Side-chain swaps in a minibinder against a BlaI/MecI/CopY family regulator

The target is a BlaI/MecI/CopY family transcriptional regulator from Eubacteriales: MEGTKENDVAHLFKKDLAARRWQAGQFSIRCKGVVPLMKRKKAHQLTNSELILMEILWQADHPLCRPEIISAAVNERGEPLFAVSSFHLLVNELLEKGYIKVTNGTGRGRKHARSYAPTLTRNQHFALQIVQSGNFAPMDIPDIVCSLLQYAKVDDASMVLHKIEEQAEQVTAAY

The starting binder is: SNAEKIQALIIIIQILVALLNYVLSKKKKGGDKKLIKKIKKVIRKRLKILKKLMKKNGSSPEEEAFAKAFEAIVNSV

A model of the two together, with the target as the first chain:
Amino acid sequence: MEGTKENDVAHLFKKDLAARRWQAGQFSIRCKGVVPLMKRKKAHQLTNSELILMEILWQADHPLCRPEIISAAVNERGEPLFAVSSFHLLVNELLEKGYIKVTNGTGRGRKHARSYAPTLTRNQHFALQIVQSGNFAPMDIPDIVCSLLQYAKVDDASMVLHKIEEQAEQVTAAY
Amino acid sequence: SNAEKIQALIIIIQILVALLNYVLSKKKKGGDKKLIKKIKKVIRKRLKILKKLMKKNGSSPEEEAFAKAFEAIVNSV
């Protein structure tokens, strides 16, 4: 660093990324262990109402039944975020698309009331959308993360570093 | 498995390098030298663990080239 200018570092970084592009293609093949997550039907974007329903489910710490979802689907003024009559259509679409699953006996409703849970976490969902975009390559990951940091206008990267280190510890300690 | 840990750790190292690049690109933070040094230390720690896992599990030439390339990047910064 002290003996290397930032432009020289950028050239080295780009050169290594090119070599990593070839290797990342092979690495991506090994990462196909997430194949169950790709059973979702491709080419379908969520409507605004479908996304609202997903956000409600992602915020919950347990599967939700219909009354719980409808109660949560209000803004800060108590106004419905989607029409109550649309609930079954939205749920059926999300089930068909593979975004949610039915779980039994977990909500506050009757013992036989259906409860729903997301098939992926919110972060997994958005990561999968990036991966499923056309022409995605694993070597794009550093640039995508850099763009996320810039768009979020991250001023204190030390917190991001701390979170990344926690993930790394879990990977090495899980054995 | 150790193979899955190797793959996950490679991704984590790539993310750490992206963070380092982001911090290096921010000119207005004159105090970033301490953070850059800390990020480099974390990357080196993870590269050391990666090399240990690759020695135990076996690794592809691609994985070995990754470790060598990113170690060189961190040392050049």
């Amino acid at each position: 660093m002290e003996g290397t200018k930032e432009n020289d570092v950028a050239h080295l970084f780009k050169k290594d990324l090119a070599a990593r592009r070839w290797q990342a293609g092979q690495f991506s093949i090994r990462c196909k262990g997430v194949v169950p997550l790709m059973k979702r039907k491709k080419a379908h974007q969520l409507t605004n109402s479908e996304l609202i329903l997903m956000e409600i489910l992602w915020q919950a710490d347990h599967p939700l039944c219909r009354p719980e979802i409808i109660s949560a689907a209000v803004n800060e003024r108590g106004e419905p975020l989607f029409a109550v009559s649309s609930f079954h259509l939205l749920v059926n679409e999300l089930l068909e698309k593979g975004y949610i699953k039915v779980t039994n006996g977990t909500g506050r409703g009757r013992k036989h009331a259906r409860s729903y849970a997301p098939t992926l976490t919110r972060n997994q969902h958005f990561a999968l959308q990036i991966v499923q975009s056309g022409n995605f390559a694993p070597m794009d990951i550093p640039d995508i993360v850099c763009s996320l940091l810039q768009y979020a206008k991250v001023d204190d990267a030390s917190m991001v570093l701390h979170k990344i280190e926690e993930q790394a510890e879990q990977v090495t300690a899980a054995y | 498995s150790n193979a899955e840990k190797i793959q996950a750790l490679i991704i984590i190292i790539q993310i750490l390098v992206a963070l380092l690049n982001y911090v290096l690109s921010k000119k207005k933070k004159g105090g970033d030298k301490k953070l850059i040094k800390k990020i480099k230390k974390v990357i080196r720690k993870r590269l050391k663990i990666l090399k240990k896992l690759m020695k135990k599990n076996g690794s592809s030439p691609e994985e070995e080239a990754f470790a060598k390339a990113f170690e060189a990047i961190v040392n050049s910064v």

Nothing here is measured; all structures and outcomes are computed predictions.

1. Binder Q14, in helix 1, grazes target P138 and P142. What does Q14G do to binding? Predicted binding improves, and this candidate becomes the current lead. G14 only brushes target P142, but the binder shifts, bringing its L9 against target T172 and its F66 against target M139. Removing the side chain may give the helix room to settle.

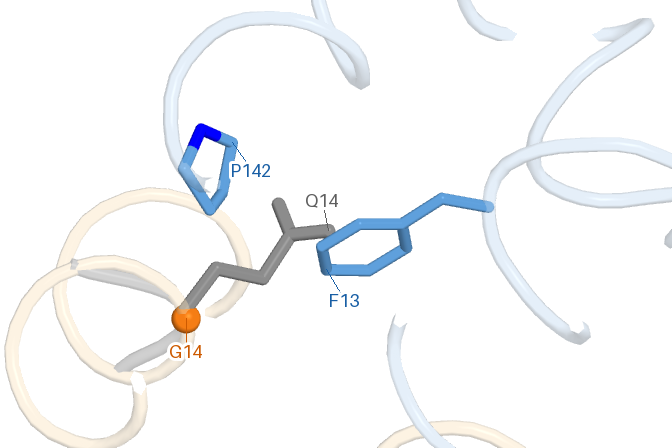
Q14G near target F13 and P142, with the old side chain gray, the new residue orange and target residues blue. Each close-up shows one of several predicted models, with close polar atoms joined by dashes; a bond that most other predictions lack is treated as absent in the text.

2. Binder G14 skims target P142 and binder V42 rests on target L161 and E165, while binder S60 and F70 have no steady partners. Keep or cut G14F, V42F, S60Y and F70L? Cut; modelled binding worsens. F14 presses on target P142, F42 keeps the same neighbours, and Y60 reaches target R30, but binder I15 and L19 lose target I141, V145 and L149. The added bulk may lever helix 1 off this hydrophobic surface.

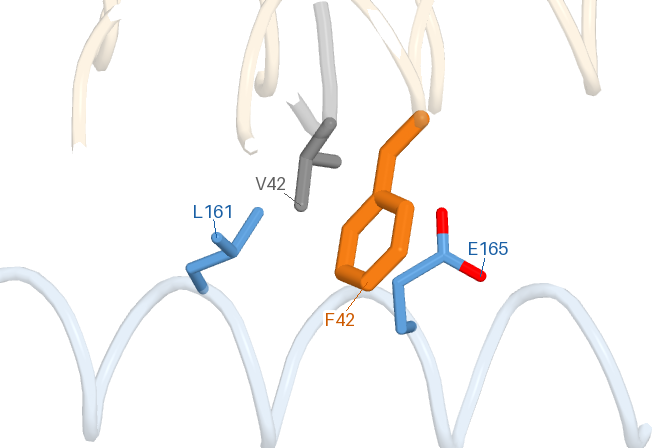
V42F beside target L161 and E165.

3. Binder I12 meets target A168 and V171, binder L35 meets target A157 and S158, binder I49 grazes target T172, and binder E62 has no steady contact. Would binding stay the same with I12A, L35K, I49F and E62T? No, it is predicted to fall sharply. The binder cannot be placed reliably, so new contacts are unknown. Shrinking one hydrophobic contact and charging another are plausible causes.

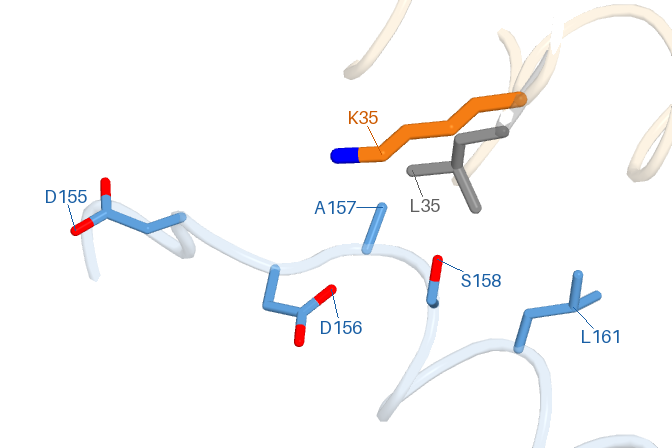
L35K near target A157, S158 and L161.

4. Binder F66, in helix 3, lies against target M139. What follows from F66Y? Computed binding is enhanced, and the swap is carried forward. Y66 still lies against target M139, so the contacts do not explain the gain.

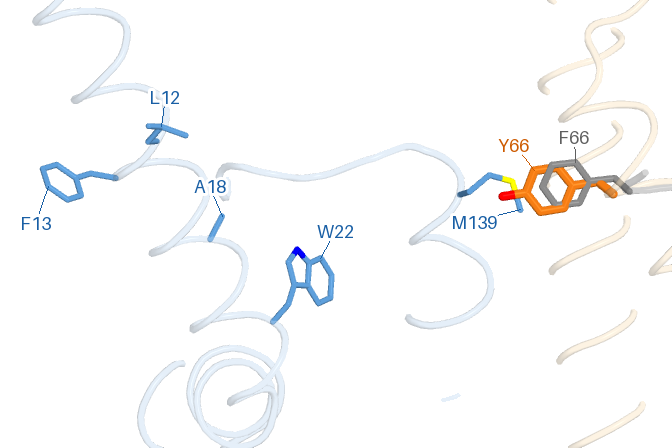
F66Y with target F13, W22 and M139.

5. Binder I11 contacts target P138 and I141, and binder G14, L16 and Y66 sit by target P142, I164 and M139, respectively. What is the call on I11L, G14A, L16I and Y66F? Cut; predicted binding is far worse. L11 now meets target F27 and I141, A14 meets target F13, and F66 adds target L17 and W22. Meanwhile, binder L35 and I39 leave target A157 and L161, suggesting that the new placement costs helix 2 part of its grip.

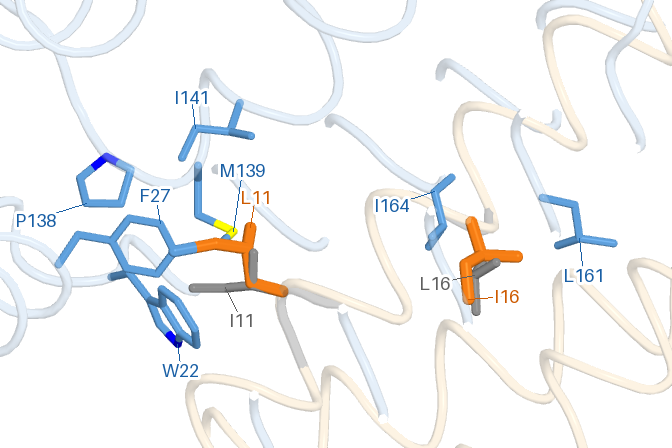
I11L and L16I among target F27, P138, I141 and I164.

6. Binder Q7 lightly touches target P138. If Q7E were the only difference from the current lead, would binding remain the same? Yes, roughly, in the prediction, and the swap is not adopted. E7 grazes target R21, and binder K26 gains a salt bridge to target D155 as the binder moves. Position 7 seems too peripheral for this charge to matter much.

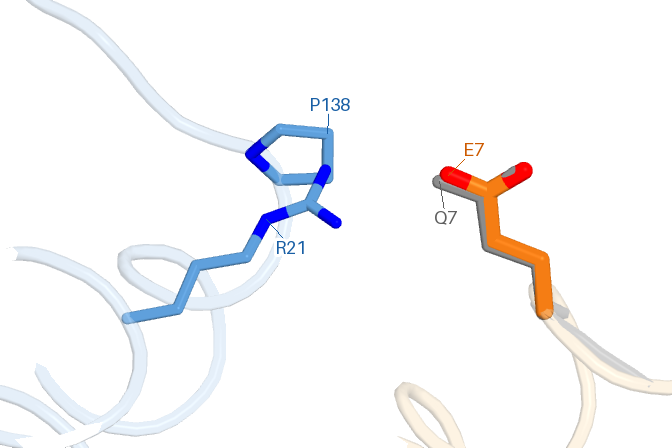
Q7E near target R21 and P138.

7. Binder L9 rests on target T172, binder I15 on target I141, V145 and I164, and binder K26 brushes target V154 and D155. How do L9F, I15L and K26A affect binding? Modelled binding is reduced, so the current lead stands. F9 keeps its partner, A26 has none, and L15 trades target I164 for P142. Binder L19 also loses target L149. Leucine's different branching may unsettle the central packing, though the other swaps could contribute.

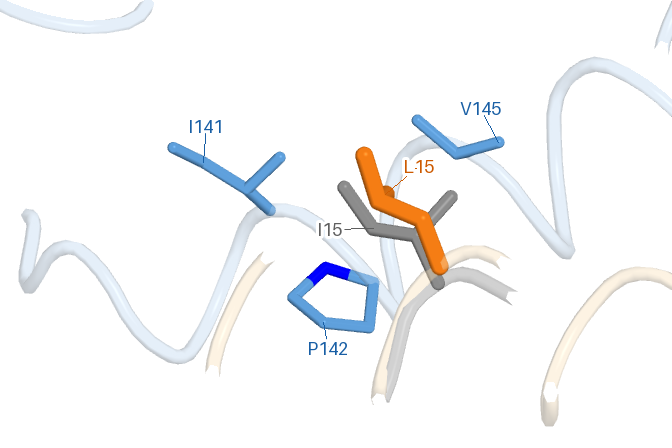
I15L with target I141, P142 and V145.

8. Binder L9 again starts on target T172, binder I11 on target P138 and I141, and binder I15 on target I141, V145 and I164. Are L9M, I11L and I15L worth keeping? No; computed binding worsens greatly. M9 moves to target V171, L11 merely grazes target I29, and L15 retains only target V145. All three remain hydrophobic, so this surface probably demands a particular shape too.

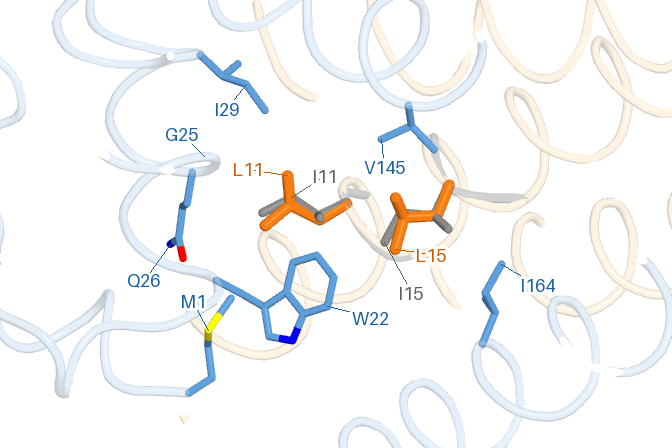
I15L and I11L near target I29, V145 and I164.

9. Binder L9 touches target T172, and binder A18 touches target C146. Binder R46 lies on target A168, with a salt bridge to target E169 and a hydrogen bond to target T172. Would L9T, A18M and R46Y leave binding unchanged? No, it is predicted to increase, and this candidate becomes the current lead. T9 only skims target T172, M18 spans target P142 and C146, and Y46 covers target A168 and T172. Broader packing may outweigh the lost polar bonds, but no swap earns the credit alone.

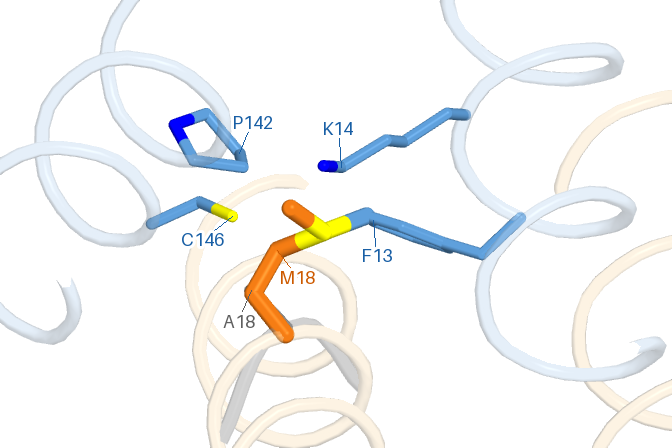
A18M among target F13, K14, P142 and C146.

10. Binder I73, in helix 3, leans on target F13. What is the consequence of I73M? Predicted binding is essentially unaltered, and isoleucine stays. M73 makes no lasting contact, which suggests that the old one contributes little.

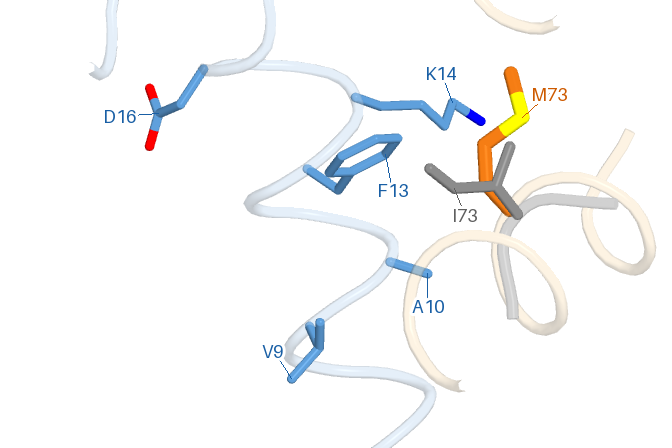
I73M near target A10, F13 and K14.

11. Binder N21 grazes target K14, binder V42 contacts target L161 and E165, and binder E4 and F70 lack steady partners. Keep or cut E4A, N21L, V42I and F70Y? Keep all four; modelled binding improves. L21 settles on target F13, I42 holds the same partners, and Y70 brushes target M139 and P142. Target Y175 gains hydrogen bonds with binder T9 and the backbone of binder K5, plus packing from binder I49. The leucine against an aromatic ring and the hold on the target's last residue may both help.

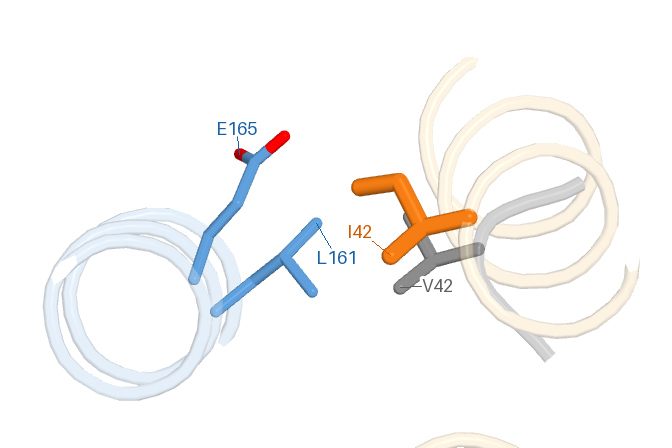
V42I beside target L161 and E165.

12. Binder K26 makes glancing contact with target V154 and D155. Would binding hold steady with K26L alone? No, it is expected to drop steeply, and the swap is discarded. No dependable bound arrangement emerges. Lysine may supply a useful attraction to the acidic target D155, consistent with the setback that includes K26A, though so light a contact hardly explains so large a loss.

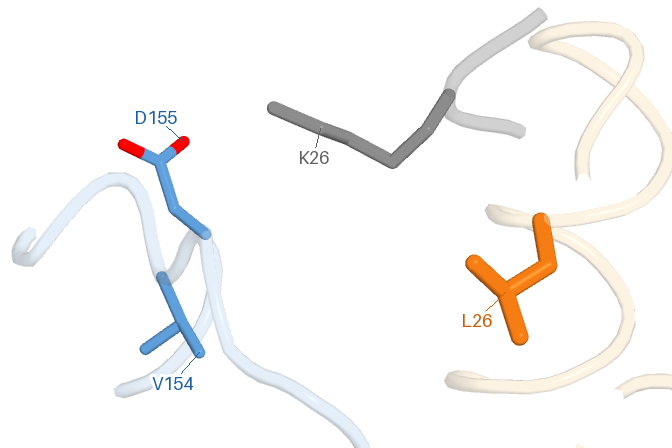
K26L overlaid on the earlier pose, near target V154 and D155.

13. Binder Y22 nestles against target L149, Q150 and V154, hydrogen bonding to that valine's backbone, while binder L24, K28 and S76 make no steady contact. What do Y22N, L24G, K28R and S76Y do? Predicted binding is greatly reduced, so none is retained. N22 keeps only target L149, and the hydrogen bonds to target Y175 disappear. Asparagine probably lacks tyrosine's reach, and glycine may also loosen helix 1.

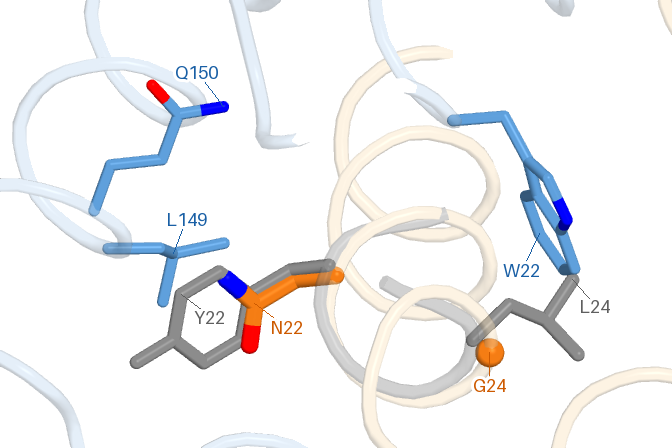
Y22N and L24G with target W22, L149 and Q150.

14. Binder Y46 covers target A168 and T172. What is the call on Y46E? Cut; computed binding is much worse. E46 scarcely reaches either partner, binder K45 loses its salt bridge to target E169, and the hydrogen bonds to target Y175 break. Target E165 and E169 likely repel glutamate, a problem neither arginine nor tyrosine faces here.

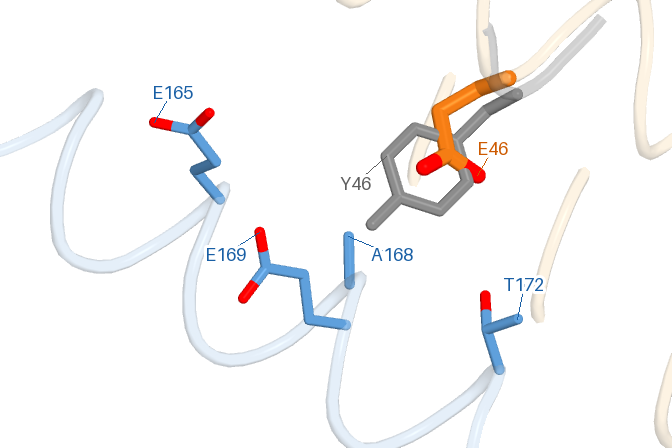
Y46E among target E165, A168, E169 and T172.

15. Binder I12 contacts target A168 and V171, binder L35 contacts target A157 and S158, and binder K38 lies on target L161. Would I12V, L35Q and K38L leave binding as it is? No, it decreases greatly in the prediction, and the current lead stands. V12 loses target V171, Q35 only brushes its partners, and L38 stays on target L161. The hydrogen bonds to target Y175 also go. As in candidate 3, poorer hydrophobic packing at binder positions 12 and 35 is a likely cause.

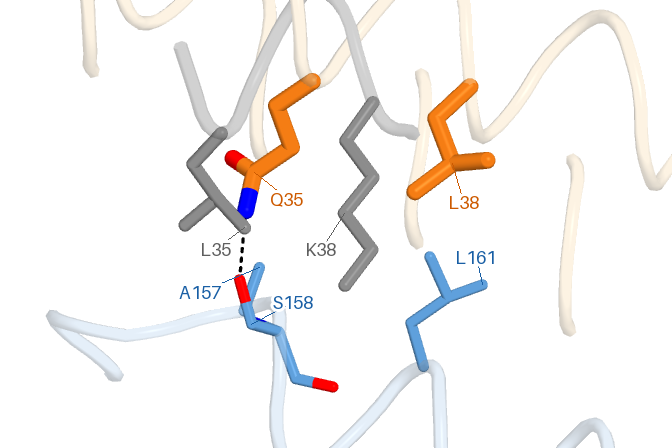
L35Q and K38L with target A157, S158 and L161.

16. Binder M18 spans target P142 and C146. How does M18Q affect binding? Modelled binding is about the same, and methionine stays. Q18 keeps both partners, although binder K5 loses its hydrogen bond to target Y175 and binder Q7 leaves target P138. Length may matter more than polarity here.

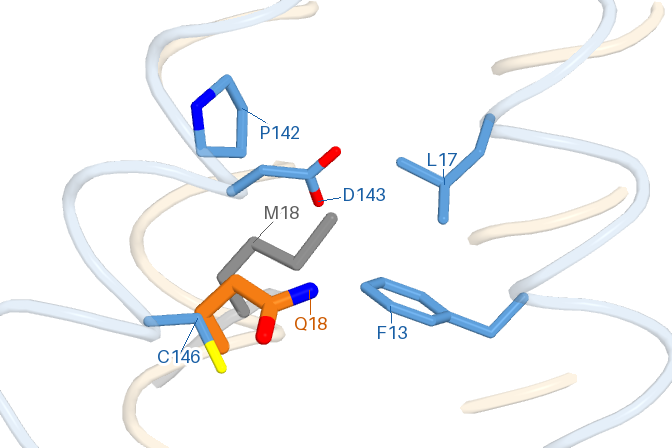
M18Q near target P142, D143 and C146.

The best design is candidate 11, which carries E4A, L9T, Q14G, A18M, N21L, V42I, R46Y, F66Y and F70Y. Its interface is confidently modelled, and it is predicted to bind far better than the start. Its sequence is: SNAAKIQATIIIIGILVMLLLYVLSKKKKGGDKKLIKKIKKIIRKYLKILKKLMKKNGSSPEEEAYAKAYEAIVNSV

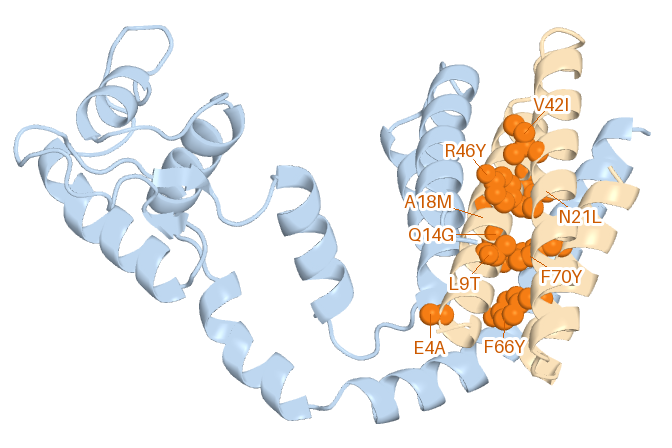
The final complex, with the target pale blue, the binder pale orange and side chains that differ from the start as orange spheres.

The predictions favor a closely fitted hydrophobic face on binder helix 1. Isoleucines at 11, 12 and 15 and leucines at 16 and 19 cover target residues from P138 to V171, while binder Y22 adds a ring and a hydrogen bond to the backbone of target V154. Around this core they favor glycine at binder position 14, a long flexible chain at 18 and tyrosine at 66. Binder L21 on target F13 and binder T9 by target Y175 also look useful, though both arrive in groups of swaps.

On helix 2, the predictions favor hydrophobic residues at 35, 39 and 42 around target A157 and L161, lysine at 45 facing target E169, and tyrosine at 46. They disfavor glutamate at binder position 46 and leucine in place of binder K26. Less certainly, since these swaps come with others, they argue against leucine at 11 or 15, bulk at 14, smaller residues at 12 or 22, and polar ones at 35.